Biochemist: The target is a ferredoxin from Planctomycetota: MNDQLKDLAVSLKIGQYHRHIFLCIGPDCCSQDQGAQAWKKLKDELKARNLSLATGPSACYRSKVQCLRICKGGPILVVYPEGYWYGGMTQDRIERFIDQQILAGKPIEEWIFARNPLQLPSDPD

The starting minibinder is: GDDDEDTITVIVDAEGLTPEQRAHVAETVYIIMKNIVEAQGDEEIKKVRVVFEDDDDSQEVIFELG

Where do they meet?

Structural biologist: The binder's first strand pairs with the target strand carrying Arg62 and Lys64. Its helix covers target Phe22, Tyr61, Tyr80 and Trp85, and its acidic loop residues reach target Lys47 and Arg69. Every structure and outcome here is computed, with nothing measured.

Biochemist: Round one makes Glu15Asp, at a loop residue salt-bridged to target Lys47, and Glu27Ser, where the helix grazes target Leu8 and Leu12. Would this outcompete the start?

Structural biologist: Plausibly not; the predictions look evenly matched, so the start remains the running best. Neither new residue holds a contact, suggesting that this bridge is dispensable.

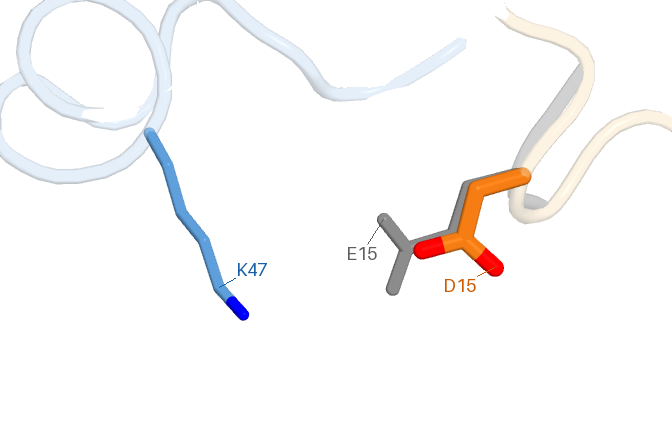
Glu15Asp near target Lys47, with the old side chain gray, the new one orange and target residues blue. Dashes in these pictures mark polar contacts in a single prediction; the text counts only contacts that most of the models share.

Biochemist: In the helix, His24 rests on target Leu12, while Glu38 has no steady partner. After His24Asn and Glu38Gln, how well does it bind?

Structural biologist: About as well as before, by prediction, so neither is kept. Asn24 only brushes target Lys13 and Gln38 stays free, so the histidine's packing probably adds little.

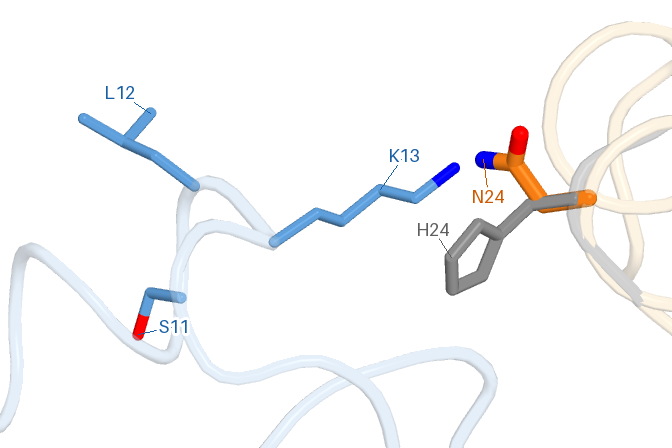
His24Asn with target Ser11, Leu12 and Lys13.

Biochemist: Binder loop residue Leu17 lies against target Ala54. What does Leu17Lys, with Glu38Pro at that free helix position, do to affinity?

Structural biologist: It reduces predicted affinity. Neither new residue engages, and binder Asp13 loses packing and its backbone hydrogen bond to target Arg62, despite gains elsewhere. Either lost leucine packing or proline straining the helix could be responsible.

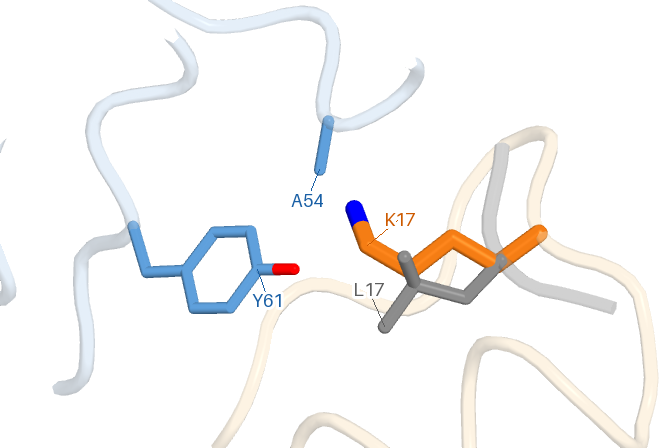
Leu17Lys with target Ala54 and Tyr61.

Biochemist: Binder loop residue Glu5 skims target Arg69, and helix residue Ile31 meets target Leu8. With Glu5Ala and Ile31Lys, is the binder stronger or weaker?

Structural biologist: Neither; predicted binding is comparable. Ala5 still skims Arg69, while Lys31 and binder Thr28 settle against target Tyr17, perhaps trading one peripheral contact for another.

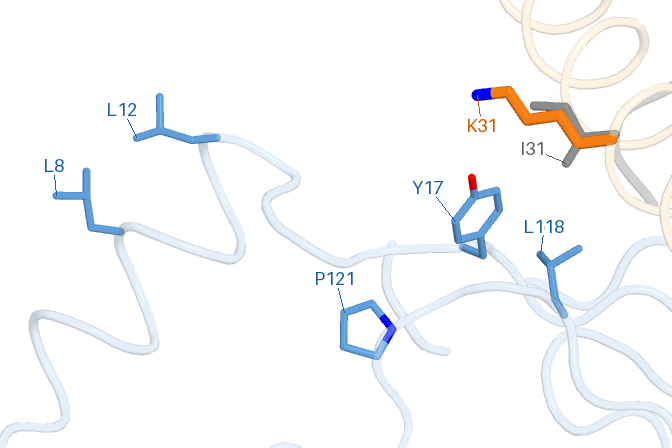
Ile31Lys with target Leu8, Tyr17 and Leu118.

Biochemist: Thr28 in the helix grazes target Leu12, and loop residue Asp42 bridges to target Arg69. What do Thr28Trp and Asp42Asn do to affinity?

Structural biologist: Nothing meaningful is predicted. Trp28 covers target Tyr17, Leu118 and Leu120, but binder positions 42 and 44 both lose their Arg69 bridges. Gain and loss may cancel.

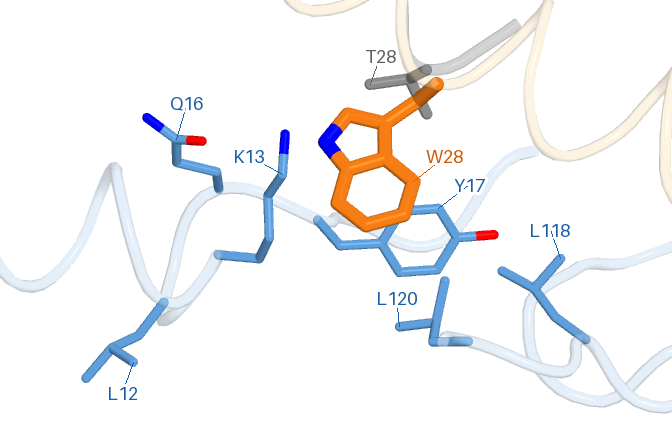
Thr28Trp with target Leu12, Tyr17, Leu118 and Leu120.

Biochemist: Binder strand residue Asp13 nestles against target Trp39, Lys43 and Arg62, with a salt bridge and backbone hydrogen bond to that arginine. True or false: Asp13Asn, plus Ile31Met at the target Leu8 contact, would favor binding.

Structural biologist: False; predicted binding falls sharply. Asn13 keeps only glancing contacts, and Met31 just reaches target Leu118. I suspect this basic patch needs the negative charge, though the mutations aren't separated.

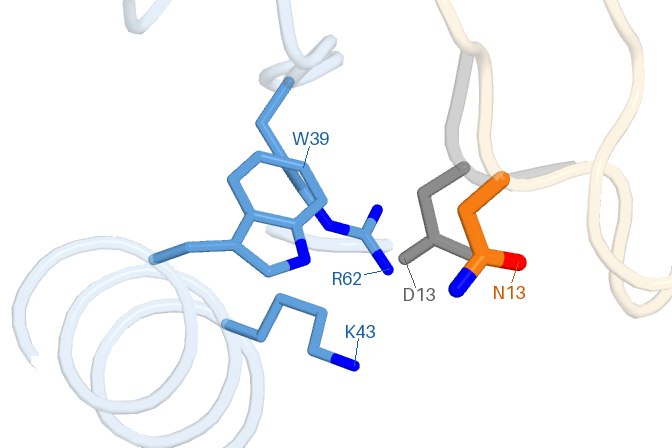
Asp13Asn with target Trp39, Lys43 and Arg62.

Biochemist: Ile32 in the helix sits on target Phe22 and Tyr80, and loop residue Ile45 brushes target Arg69. Would Ile32Met with Ile45Gln outcompete the running best?

Structural biologist: No, it is predicted to lose heavily. Both replacements keep the same partners, though binder Glu44 loses its Arg69 bridge. The contacts don't explain so large a drop.

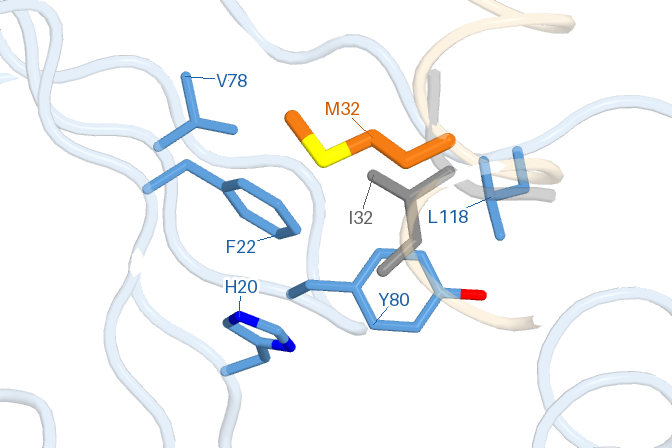
Ile32Met with target His20, Phe22 and Tyr80.

Biochemist: Ile8, on the binder's first strand, lightly touches target Val65, and loop residue Glu44 pairs with target Arg69. How well does it bind after Ile8Ser and Glu44Tyr?

Structural biologist: Far less well, the predictions say. Ser8 grazes target Val65 and Cys67, and Tyr44 merely brushes Arg69. Losing the charge pair or a good strand-forming isoleucine could account for it.

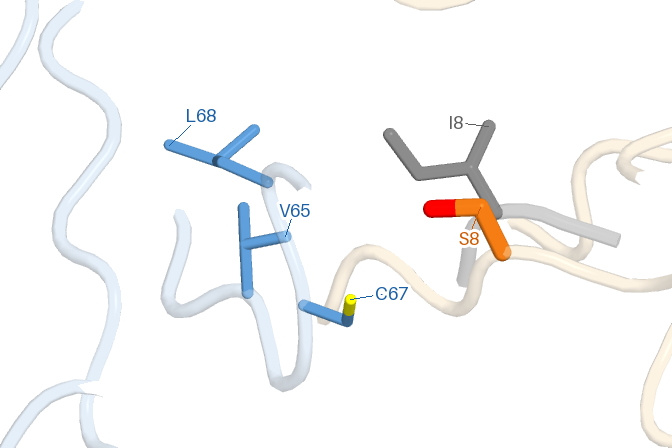
Ile8Ser with target Val65, Cys67 and Leu68.

Biochemist: Binder strand residue Thr9 lies loosely along target Lys64, Val65 and Gln66, and Ile45 beside target Arg69. What do Thr9Ser and Ile45Asp do to affinity?

Structural biologist: They reduce it in the models. Ser9 sits much as before, but Asp45 disengages, binder Glu44 loses its bridge, and binder Lys46 approaches the likewise positive Arg69. The loop may be rearranging unfavorably.

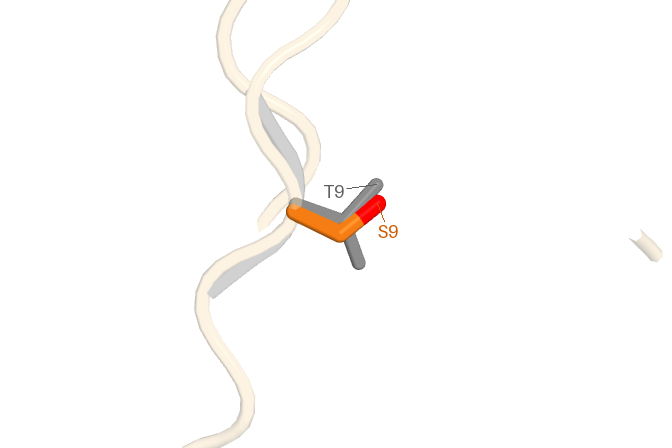
Thr9Ser, with no target residue near enough to draw.

Biochemist: Thr9Val changes that same loose contact, and Gln40Glu changes a helix residue hydrogen-bonded to target Leu68's backbone. Stronger or weaker?

Structural biologist: Neither, as computed. Val9 stays loose, while Glu40 gives up the hydrogen bond and leans on target Arg69. New packing by binder Met33 and Ile45 may compensate.

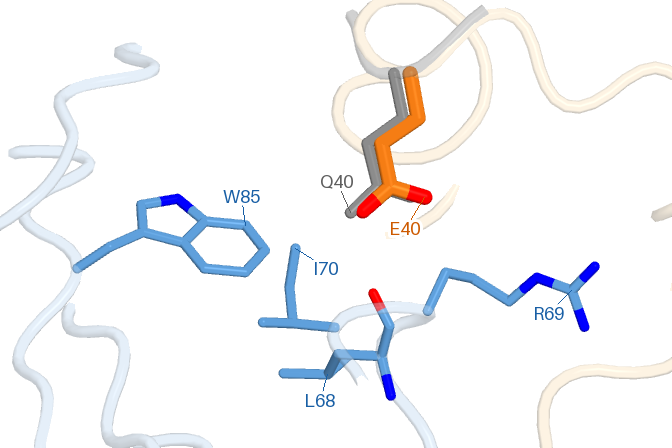
Gln40Glu with target Leu68, Arg69 and Trp85.

Biochemist: Binder Asp13 still holds target Trp39, Lys43 and Arg62, and helix residue Met33 contacts target Phe22. What do Asp13Trp and Met33Trp do to affinity?

Structural biologist: They lower predicted affinity greatly. Trp33 adds contacts with target Val65 and Leu68. Trp13 retains Trp39 and the backbone bond but has no salt bridge, and binder Glu53 loses its bridge to target Lys64. Added bulk apparently cannot replace those charge pairs.

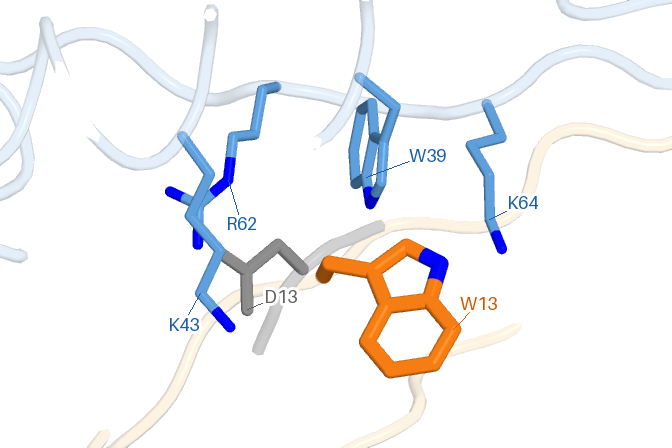
Asp13Trp with target Trp39, Lys43, Arg62 and Lys64.

Biochemist: The running best is still the start. Its Ile8 grazes target Val65, while helix residue Asn35 meets target Leu118 and hydrogen-bonds to target Gln119's backbone. True or false: Ile8Arg with Asn35His would favor binding.

Structural biologist: True, by prediction, and this becomes the running best. Arg8 hydrogen-bonds to target Cys67's backbone and lies along Leu68, despite the target's positive Arg69 nearby. His35 fits among target Tyr80, Asn116, Pro117 and Leu118, hydrogen-bonding to the backbones of Asn116 and Pro117 and to Asn116's side chain. Both combine packing with polar anchoring, so either could supply the gain.

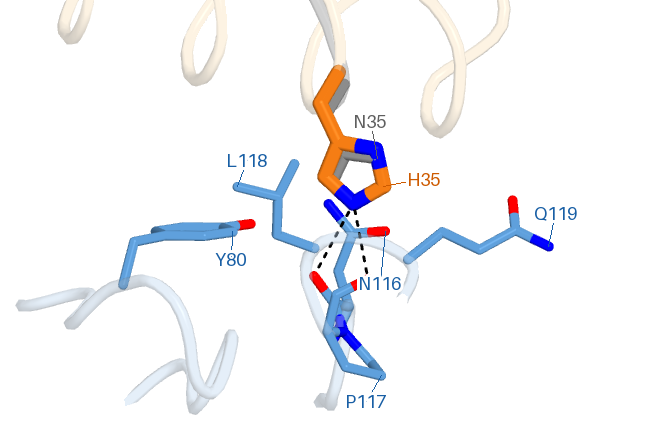
Asn35His with target Tyr80, Asn116, Pro117, Leu118 and Gln119.

Biochemist: In that design, loop residue Asp2 has no steady partner, and Thr28 now rests on target Tyr17. Would Asp2Pro with Thr28Asp outcompete it?

Structural biologist: Yes, it is predicted to, and both mutations carry forward. Neither new residue holds the target, although binder Leu17 now lies against target Tyr61. The contacts offer no clear explanation.

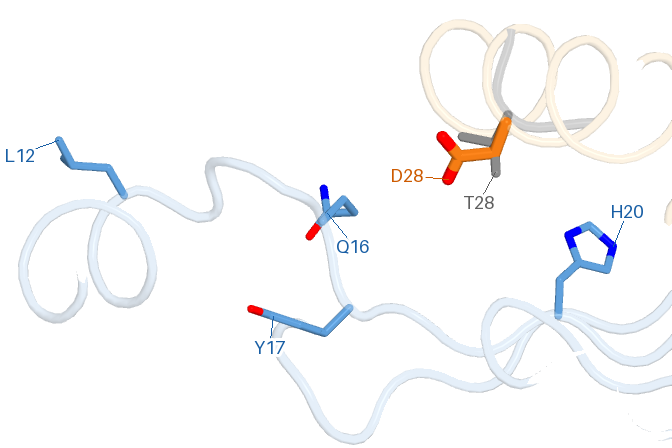
Thr28Asp with target Leu12, Gln16, Tyr17 and His20.

Biochemist: Binder strand residue Val10 sits against target Phe22 and Val65, and Leu17 against target Tyr61. After Val10Asn and Leu17Asn, how well does it bind?

Structural biologist: Much less well, as modelled. Both asparagines make only faint contact, and binder Asp13 loses its backbone bond, although binder Asp28 gains hydrogen bonds to target His18 and His20. Polar amides probably suit these hydrophobic surfaces poorly.

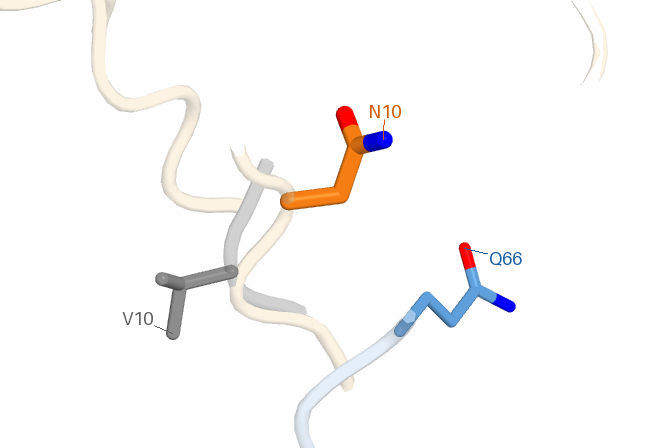
Val10Asn near target Gln66, with the old binder laid onto the new pose.

Biochemist: What about affinity with Leu17Glu and Met33Asp, which replace the binder's contacts with target Tyr61 and Phe22, respectively?

Structural biologist: Predicted affinity drops steeply. Glu17 only skims target Leu53 and Tyr61, and Asp33 loses contact. The likely reason is that carboxylates are costly to bury against aromatic rings.

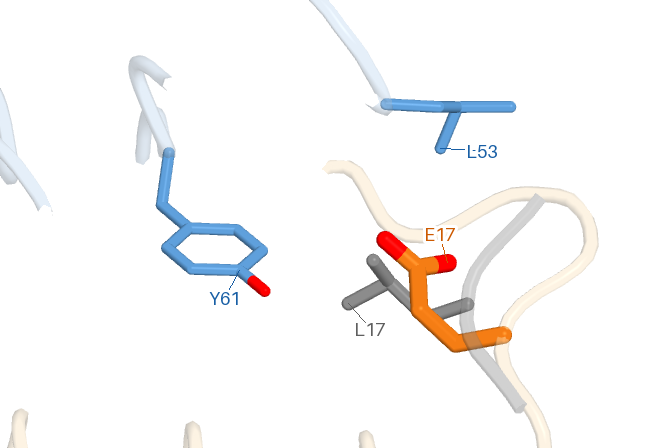
Leu17Glu with target Leu53 and Tyr61.

Biochemist: Leu17Met alters the same contact with target Tyr61, and Lys47Arg changes the binder's own Lys47, an unengaged residue on its second strand. Stronger or weaker?

Structural biologist: Neither is expected, so the running best stands. Met17 keeps the tyrosine contact and Arg47 stays free. A flexible hydrophobic side chain seems an adequate substitute for leucine.

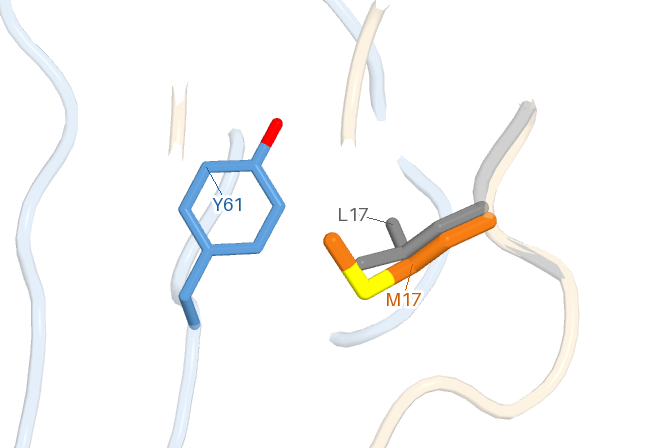
Leu17Met with target Tyr61.

Biochemist: Take Asp13His, at the salt bridge to target Arg62, with Leu17Ile, at the contact with target Tyr61. What happens to affinity?

Structural biologist: It is predicted to fall a long way. His13 preserves the packing and backbone pairing and even adds hydrogen bonds to Arg62, but lacks the salt bridge. Ile17 shifts to target Ala54. Lost charge again looks likely, though isoleucine may contribute.

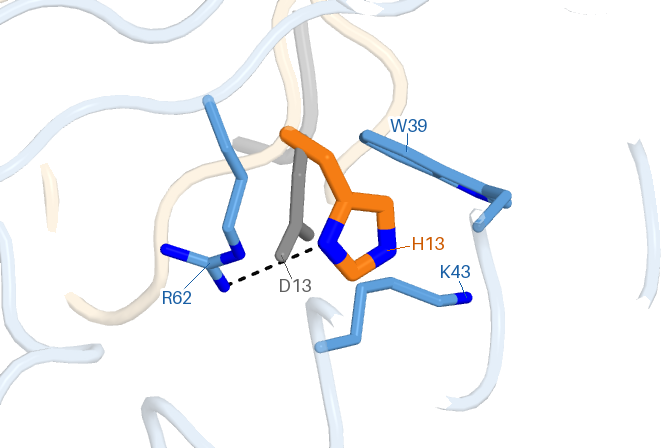
Asp13His with target Trp39, Lys43 and Arg62.

Biochemist: Which design is best overall?

Structural biologist: The one carrying Asp2Pro, Ile8Arg, Thr28Asp and Asn35His, which has a confidently modelled interface and is predicted to bind better than the start: GPDDEDTRTVIVDAEGLTPEQRAHVAEDVYIIMKHIVEAQGDEEIKKVRVVFEDDDDSQEVIFELG

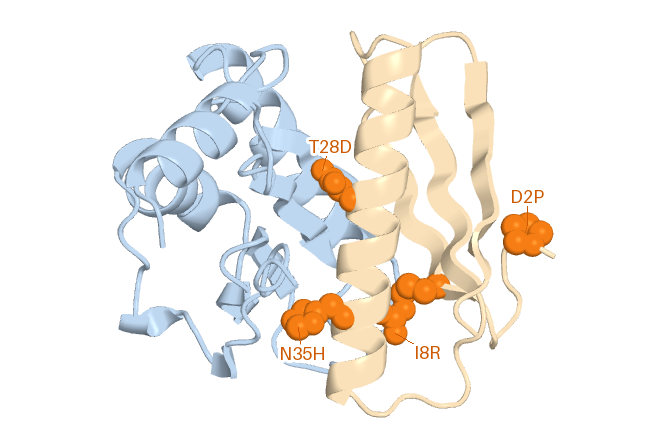
The final complex, with the target pale blue, the binder pale orange and side chains that differ from the start as orange spheres.

Biochemist: So what does this target want from a binder?

Structural biologist: The predictions favor a binder strand paired through Ile11 and Asp13 to target Lys64 and Arg62, with a negative charge at binder position 13. Every variant replacing that aspartate fares far worse, although each carries a second mutation.

They also favor hydrophobic binder residues over the target's aromatics: Val10, Val29, Ile32, Met33 and Ile36 across target Phe22, Tyr80 and Trp85, and leucine or methionine at 17 beside target Tyr61. At the edges, they favor binder Arg8 and His35 together, reaching target backbone, and Pro2 with Asp28, for unclear reasons.

They argue against polar replacements at binder positions 10, 17 and 33, and suggest caution with helix prolines or changes to Ile32 and the loop facing target Arg69. Extra contacts alone are no guarantee of better predicted binding.